# Substitutions in a minibinder against a Thermoplasma FeS cluster biogenesis domain-containing protein

Target sequence: MSSMSWIEVRVGSGNIMVDEDLVSEVRNQYIVLRTRMENGPCQDGMCQIIRQLDVSIEDQASDGMLFFGDQDIRIAMDGQTYRSINKGREIVKIRRGRSGLQVSGFTYVT

Starting binder sequence: DIYPQTLRIPEGADPEAIIAKVVNGMFETKEEREKAFNIMLKRFNEVKDKPGGESVHFHFDLDLQ

Folding the sequences together gives this model.
Amino acid sequence: MSSMSWIEVRVGSGNIMVDEDLVSEVRNQYIVLRTRMENGPCQDGMCQIIRQLDVSIEDQASDGMLFFGDQDIRIAMDGQTYRSINKGREIVKIRRGRSGLQVSGFTYVT
Amino acid sequence: DIYPQTLRIPEGADPEAIIAKVVNGMFETKEEREKAFNIMLKRFNEVKDKPGGESVHFHFDLDLQ
């Protein structure tokens, strides 16, 4: 992993850290965060529900999304994702992965 | 450097419906939802006719002061 340079984007009481190397890649686009629900461990016929963040680069964000950031980094998310980020204990980090953007620092059990 | 929160409300959309959907996701309690709804709707009405009217910037503290 190369030298870590991060752009901090405040999201309510939480923060999202975006790898500075992404600025040129997402120029004139949006980093869109969405919450995905997964089944977690099951006990006695009851399963935990785990919330994960998916991240994508899109030319436009959906209606009713909240926007954060500035001209260099534009982040869009819905209200539920906003709440999940603000409740999280870890700092959410976004960087280039092998086949797309990678997000870390977020796993939320409901 | 506090980044503003922006909500996109396209022309022809119902701003109350969009704001309600957003705040229902953001907050768990009815009290928080009502407070945030009123703040966001007030801000929308203050800026809806200005340049860039399809994107409305909300400057509010989510501690719901």
């Amino acid at each position: 992993m190369s030298s870590m340079s991060w752009i901090e984007v405040r999201v309510g009481s939480g923060n999202i850290m975006v790898d500075e190397d992404l600025v040129s890649e997402v120029r004139n686009q949006y980093i869109v965060l969405r919450t995905r629900m997964e089944n977690g461990p099951c006990q006695d016929g009851m399963c935990q529900i785990i919330r994960q963040l998916d991240v994508s680069i899109e030319d436009q964000a959906s209606d009713g999304m909240l926007f954060f950031g500035d001209q260099d980094i534009r982040i869009a998310m819905d209200g539920q994702t906003y709440r999940s980020i603000n409740k999280g204990r870890e700092i959410v980090k976004i960087r280039r992965g092998r086949s797309g953007l990678q997000v870390s620092g977020f796993t939320y059990v409901t | 450097d506090i980044y503003p929160q922006t909500l996109r409300i396209p022309e022809g959309a119902d701003p109350e419906a969009i704001i309600a959907k957003v705040v229902n996701g953001m907050f768990e309690t009815k009290e928080e939802r009502e407070k945030a709804f009123n703040i966001m709707l007030k801000r929308f009405n203050e800026v809806k006719d200005k340049p860039g009217g399809e994107s409305v910037h909300f400057h509010f503290d989510l501690d719901l002061q």

All structures and binding changes described here were predicted by computer, and none was measured in the lab.

## Round 1: L7V, N24E and M26I

In the starting binder, L7 on the first strand lay against the target's G64 and L66. On the first helix, N24 grazed target R83, and M26 rested on target L66, G79 and Y82.

The set was predicted to impair binding, and the starting sequence remained the parent. The variant could not be placed reliably on the target. Valine and isoleucine branch close to the backbone and may have lacked the reach of the residues they replaced, but no single substitution could be blamed.

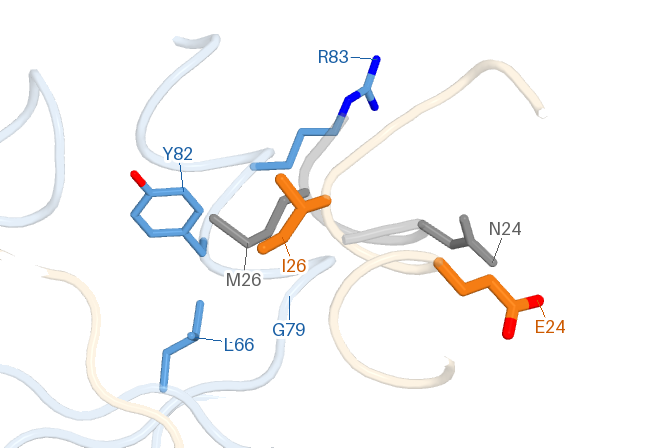
M26I and N24E near target L66, G79, Y82 and R83, with old side chains in gray, new ones in orange and target residues in blue. These views use one predicted model apiece and draw its polar contacts as dashes; a bond that most other predictions lack is treated as absent in the text.

## Round 2: Q5F and R8F

Both positions lay on the binder's first strand, where Q5 touched target F68 and R8 touched target F67.

In this variant, the modelled association was far stronger, and it became the parent sequence. F5 covered target L66 as well as F68. F8 kept the F67 contact, spread across target A61, S62 and D63, and formed backbone hydrogen bonds with G64 and M65. Binder Y3 also shifted from target G69 toward G12 and S13. The rings probably buried more nonpolar surface and helped the binder's strand pair with the target's, though their shares were not separated.

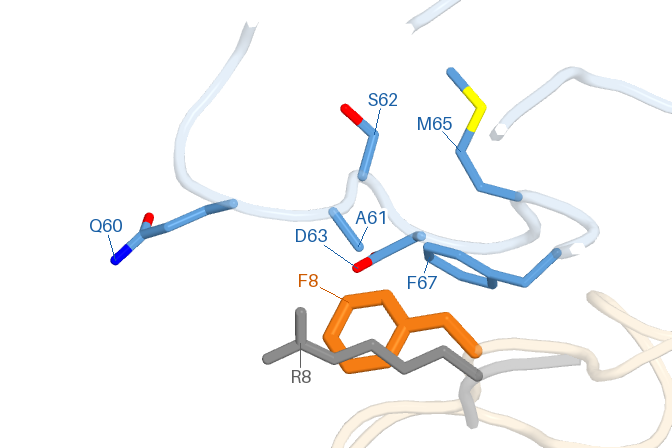
R8F beside target Q60, A61, S62, D63, M65 and F67.

## Round 3: V47L and H59A

Neither V47, in the binder's second helix, nor H59, in a loop, had a lasting contact with the target.

Against the parent sequence, the pair was predicted to make a poorer binder and was dropped. L47 and A59 also stayed off the target, so the contacts did not explain the loss.

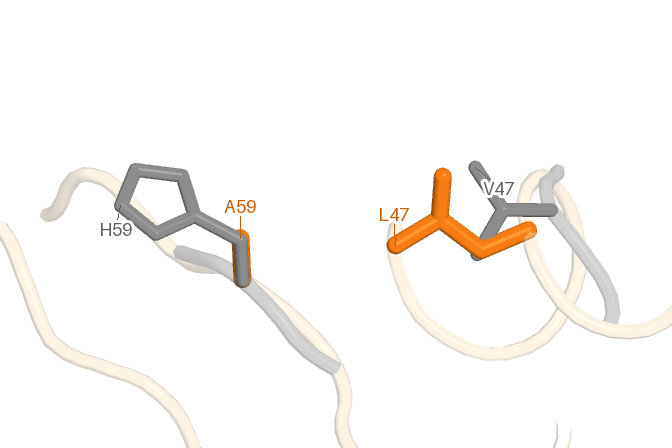
V47L and H59A, with no target residue near enough to draw.

## Round 4: N24D and M26W

Binder N24 had only a glancing contact with target R83, while M26 sat among target L66, G79 and Y82.

With these substitutions, the prediction was for much looser binding, and the parent sequence was kept. No dependable bound arrangement emerged. Tryptophan may have been too bulky for a site occupied by slender methionine, although N24D could also have contributed.

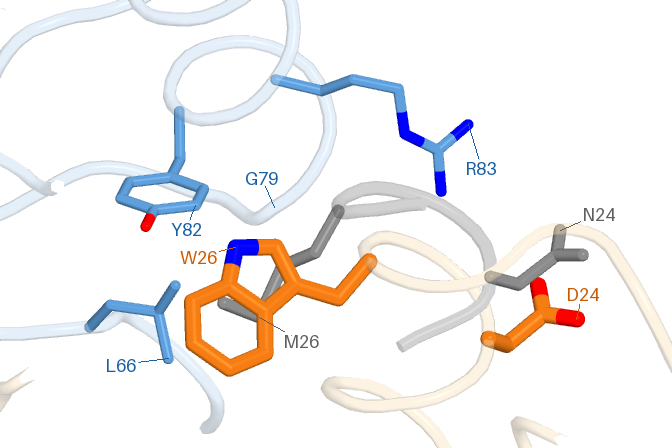
M26W and N24D near target L66, G79, Y82 and R83.

## Round 5: I18R and E28M

I18, on the binder's first helix, brushed target D63 and G64. E28, in the loop after that helix, lay against target R83 and K87 and formed a salt bridge with K87.

Incorporating both sharply reduced predicted affinity, so neither was retained. The binder's position became uncertain. Methionine could not keep the salt bridge, and arginine put a charge where a nonpolar residue may have supported the binder's fold. Either could have mattered.

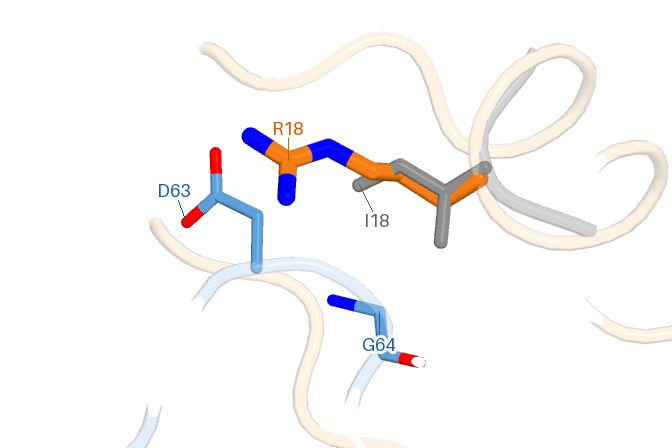
I18R near target D63 and G64, with the variant laid onto the earlier design's pose.

## Round 6: S55F

S55, on the binder's second strand, had no persistent contact with the target.

The substitution impaired predicted binding and was not adopted. F55 reached target F67 and binder I18 settled against target D63, but binder H57 lost its own contact with F67. The new ring may simply have displaced a neighbour, showing that an added contact need not be a net gain.

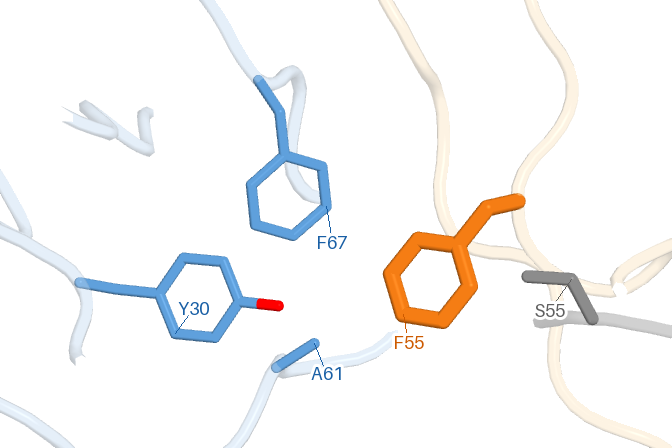
S55F near target Y30, A61 and F67, with the old binder laid onto the new pose.

## Round 7: F5H and M26F

Binder F5 covered target L66 and F68, and binder M26 met L66 too, along with G79 and Y82.

In this variant, the computed association was far weaker than in the parent sequence, which stayed in place. No trustworthy complex was obtained. Both substitutions altered the cover over target L66, one with a more polar ring and the other with a wider, stiffer side chain, and either may have spoiled the fit.

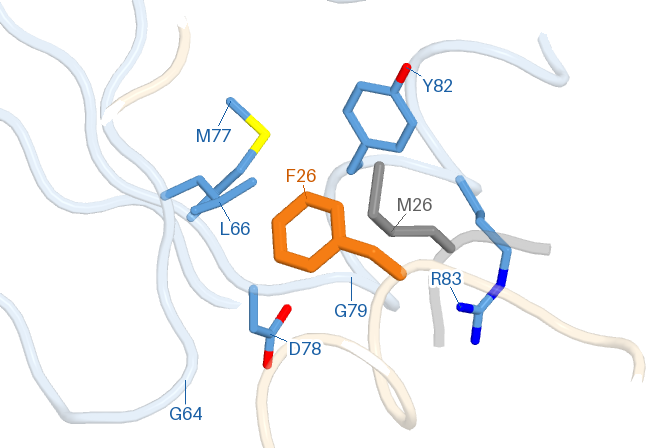
M26F among target G64, L66, M77, D78, G79, Y82 and R83.

## Round 8: D1E and M26S

D1, at the binder's N-terminus, made no consistent target contact, whereas M26 lay on target L66, G79 and Y82.

The pair was predicted to leave a much poorer binder and was discarded. Its placement on the target was unresolved. Since D1E was a conservative change off the interface, the likelier cause was small, polar serine leaving the methionine site unfilled. Branched, aromatic and small replacements for M26 had all accompanied losses, though always alongside other substitutions.

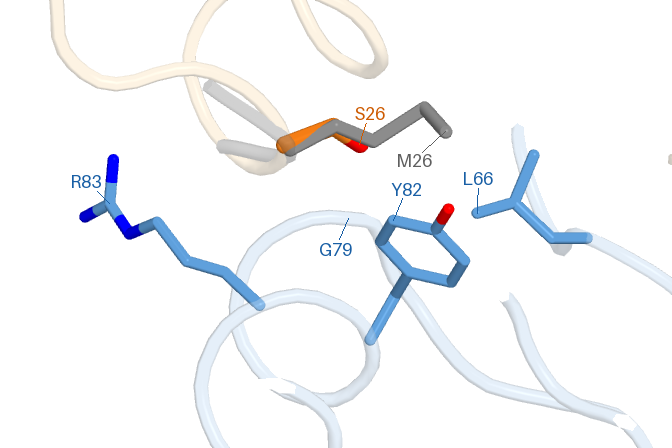
M26S near target L66, G79, Y82 and R83, with the variant laid onto the earlier design's pose.

## Round 9: Y3F, F8N and G25Q

Binder Y3 touched target G12 and S13. F8 lay across target A61, S62, D63 and F67, with backbone hydrogen bonds to G64 and M65. The backbone of binder G25 hydrogen-bonded to target R83.

Introducing all three gave looser modelled binding, and the parent sequence stood. F3 preserved the tyrosine's contacts, and Q25 kept the R83 bond while adding contact and a hydrogen bond with the backbone of target G79. N8 retained the strand pairing and F67 contact but no longer covered A61 to D63, and binder V22 left target G64 and L66. The lost packing probably outweighed the added hydrogen bond.

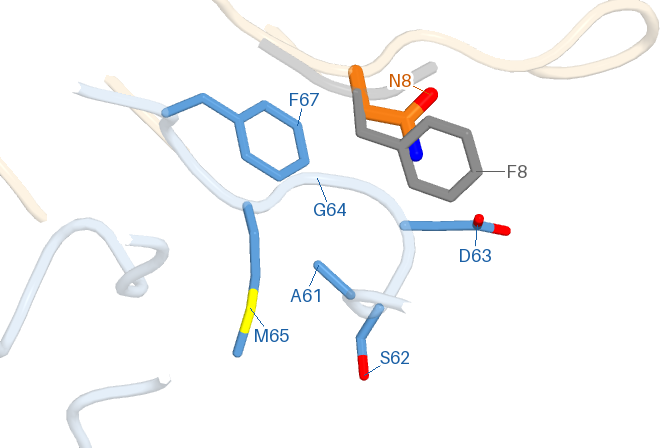
F8N beside target A61, S62, D63, G64, M65 and F67.

## Round 10: D1W, T6W and F8A

Binder D1 was off the interface. T6 touched target F67 and paired with its backbone, while F8 spanned A61 to D63 and F67 and paired with G64 and M65.

The combination was predicted to impair binding severely and was set aside. The variant found no convincing position on the target. Alanine removed a broad contact surface, and tryptophan at position 6 may have crowded the paired strands, but the effects could not be separated.

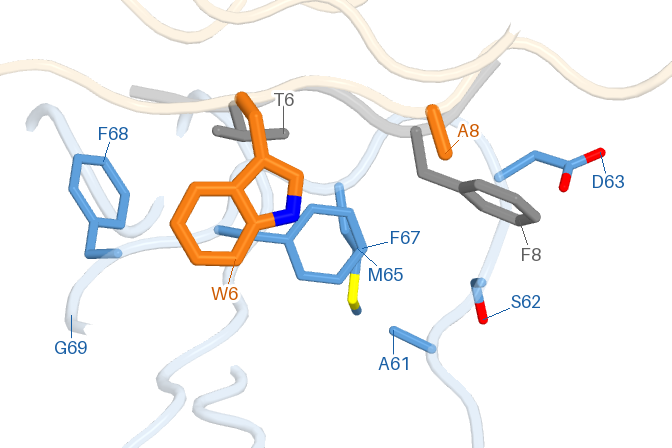
F8A and T6W near target A61, S62, D63, M65, F67, F68 and G69.

## Round 11: Q65N

Q65, the binder's last residue, had no stable contact with the target.

In the Q65N variant, the predicted association was about as strong as in the parent sequence, which was retained. N65 stayed off the target, as might be expected of a conservative change at a free end. A backbone hydrogen bond appeared between binder I2 and target R10 without evident benefit.

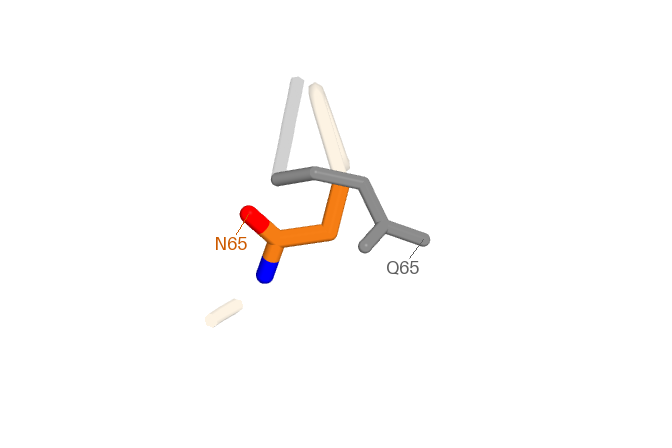
Q65N, with no target residue close enough to show.

## Round 12: F5R and F8R

Binder F5 rested on target L66 and F68. F8 covered A61 to D63 and F67, and its backbone bonded to G64 and M65.

Against the parent sequence, the double substitution was predicted to give a far poorer binder and was rejected. The complex could not be modelled with confidence. The starting binder had docked with arginine at position 8, which suggested that a charge at position 5, over nonpolar L66 and F68, added to the cost of losing both rings.

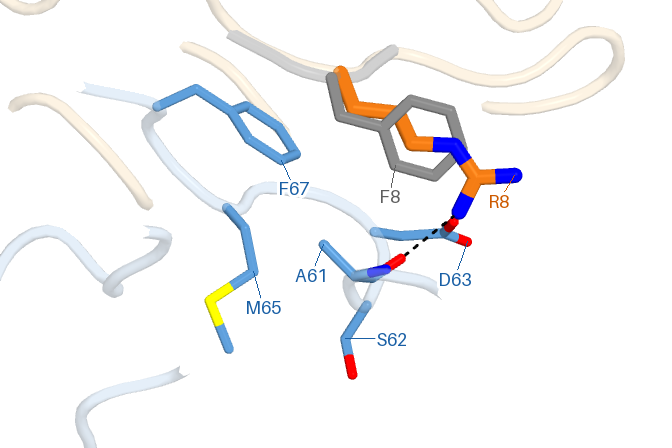
F8R beside target A61, S62, D63, M65 and F67.

## Round 13: T6E, S55F and H59A

Binder T6 touched target F67 and shared a backbone hydrogen bond with it. S55 and H59 had no regular target contacts.

With these three, the model gave tighter binding, and the variant became the parent sequence. E6 kept the backbone bond and formed a salt bridge with target R74. F55 lay against target A61 and F67, while A59 remained off the interface. Binder L7 lost contact with target L66, and binder H57 with target F67.

S55F alone and H59A with V47L had both lowered predicted binding. The salt bridge was therefore a plausible source of the gain, although the substitutions may have depended on one another.

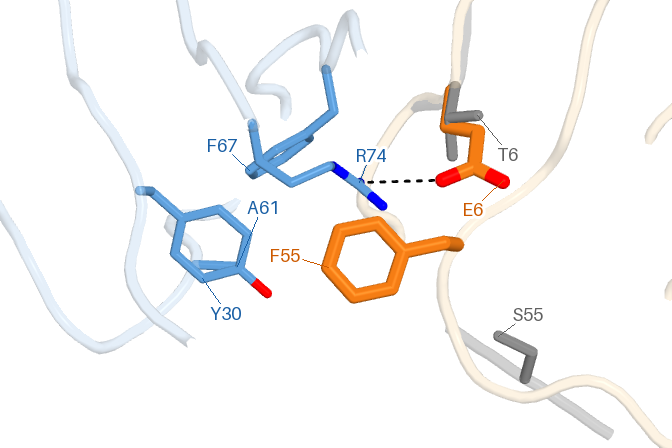
T6E and S55F near target Y30, A61, F67 and R74.

## Round 14: E6A and V22T

Binder E6 paired with the backbone of target F67 and with the charge of R74. V22, on the first helix, touched target G64 and L66.

Incorporating the pair reduced predicted affinity, and the parent sequence was unchanged. A6 kept the backbone bond but lost the salt bridge, and T22 touched only L66. This fitted a useful role for the charge pair, though placing a hydroxyl against a nonpolar patch could also have been costly.

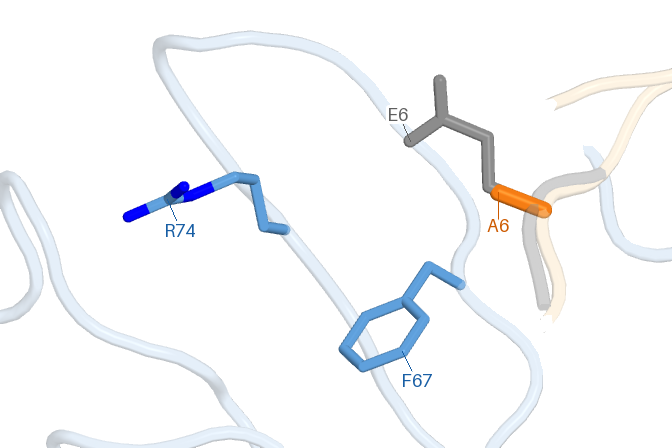
E6A beside target F67 and R74.

## Round 15: R33K and L62I

R33, on the binder's second helix, sat near the like charge of target R83. Binder L62, in the C-terminal loop, skimmed target Y82.

These substitutions hardly moved predicted binding and were not carried forward. Neither new residue held a target contact, and binder E28 no longer lay against target K87. Any relief from charge repulsion may have been small or offset by the lost contacts.

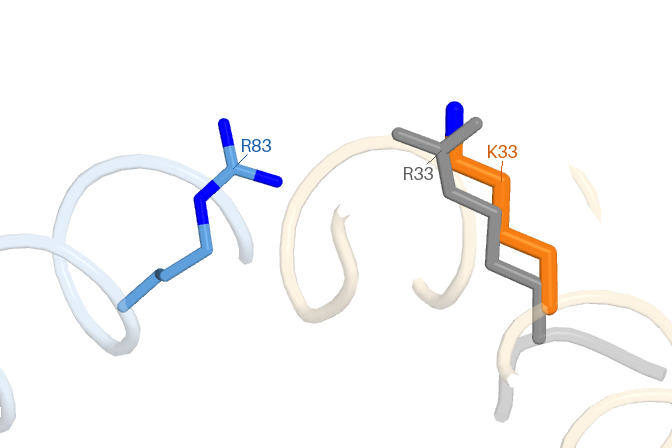
R33K near target R83.

## Round 16: G25E

G25, on the binder's first helix, hydrogen-bonded to target R83 through its backbone.

In the G25E variant, the modelled association roughly matched that of the parent sequence, which was kept. E25 preserved that bond, touched target G79 and Q80, and hydrogen-bonded to the G79 backbone, while binder Y3 lost target S13. There was evidently room for a side chain, but an exposed hydrogen bond may have gained little over one with water.

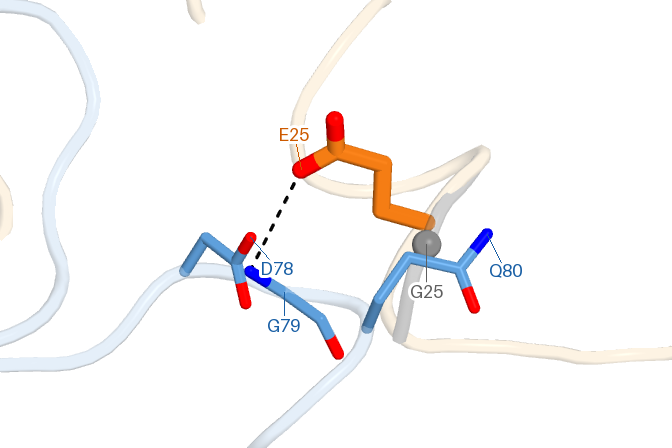
G25E near target D78, G79 and Q80.

## Round 17: F8N

Binder F8 covered target A61, S62, D63 and F67, with backbone hydrogen bonds to G64 and M65.

F8N was predicted to leave the binder far poorer than the parent sequence and was not kept. N8 retained the F67 contact and G64 bond but lost A61 to D63 and the M65 bond. Binder F55 also left target A61, while binder E6 gained contact with F67. This single substitution isolated the importance of F8, whose ring probably both covered the target loop and steadied the neighbouring contacts.

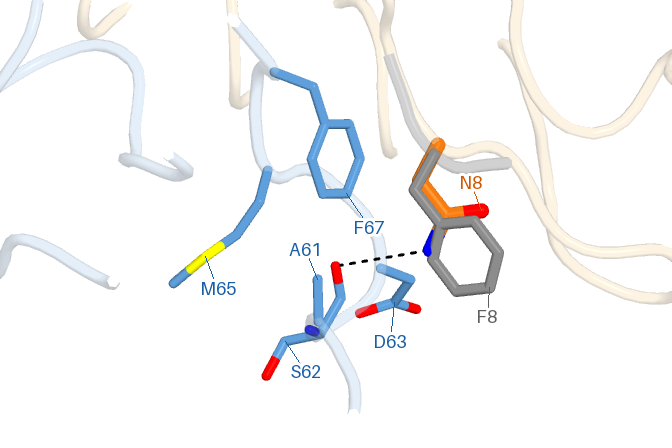
F8N beside target A61, S62, D63, M65 and F67.

## Round 18: P10G

P10, in the loop after the binder's first strand, rested against target D63.

Introducing glycine gave tighter predicted binding, and the variant became the parent sequence. G10 formed a backbone hydrogen bond to D63. Binder L7 regained target L66, and the backbone of binder N24 bonded to target R83. Proline has no backbone NH and restricts the chain, so glycine probably supplied both a donor and the freedom to orient it toward the aspartate.

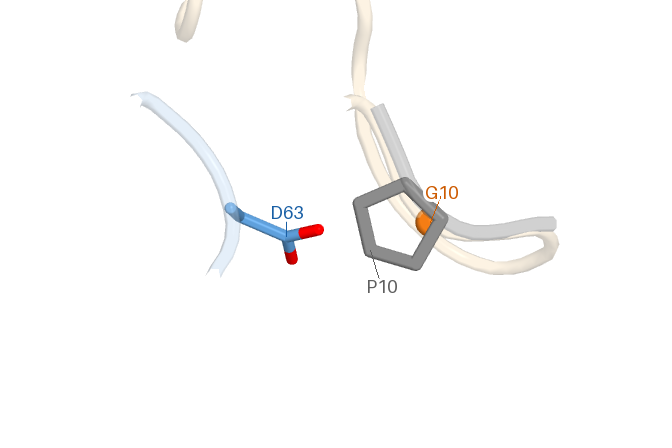
P10G beside target D63.

## Round 19: E32Q and G53S

Neither E32, on the binder's second helix, nor G53, in a loop, had a sustained contact with the target.

Incorporating both boosted predicted affinity, and they were carried forward. Q32 and S53 stayed off the target. Binder L62 settled against target Y82, while the L7 contact with L66 and the N24 bond to R83 disappeared. These shifts did not clearly explain the gain, which may have arisen within the binder.

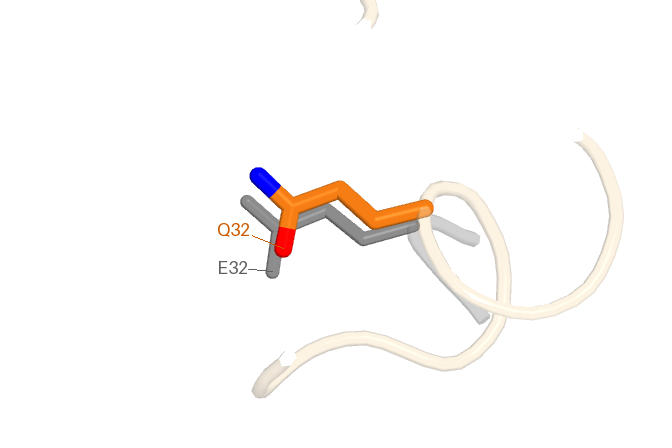
E32Q, with no target residue within drawing range.

## The final design

The best design overall came from round 19 and carried Q5F, T6E, R8F, P10G, E32Q, G53S, S55F and H59A. It was predicted to bind far better than the starting sequence, with a confidently modelled interface.

Final binder sequence: DIYPFELFIGEGADPEAIIAKVVNGMFETKEQREKAFNIMLKRFNEVKDKPGSEFVHFAFDLDLQ

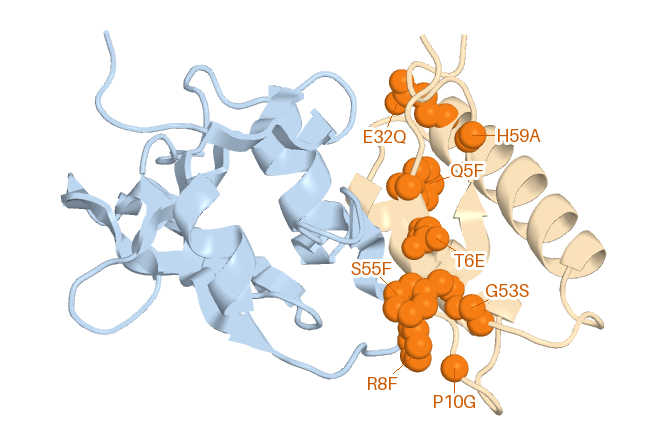
The whole final complex, with the target in pale blue, the binder in pale orange and side chains that differ from the start as orange spheres.

## What this target wants from a binder

The predictions favored a binder strand paired with the target backbone at G64, M65 and F67, carrying aromatic side chains at positions 5 and 8. The clearest evidence was for F8 over target A61 to D63, while F5 covered L66 and F68. Glycine at position 10 allowed a backbone bond to target D63. An acidic residue at position 6, facing target R74, also appeared useful, and F55 against target A61 and F67 was favored only together with T6E and H59A.

On the binder's first helix, the models favored nonpolar V22 over target G64 and L66, and flexible M26 among L66, G79 and Y82. Nearby, the backbones of G25 and F27 bonded to target R83, and acidic E28 paired with K87. The support for these side chains came from combined substitutions and was less direct.

The predictions argued against small or polar residues at position 8, polar or charged residues at position 5, reshaping M26, and giving up either salt bridge. Extra polar contacts at position 25 brought no evident gain, and positions off the interface could not be assumed neutral, since substitutions there moved predicted binding in both directions.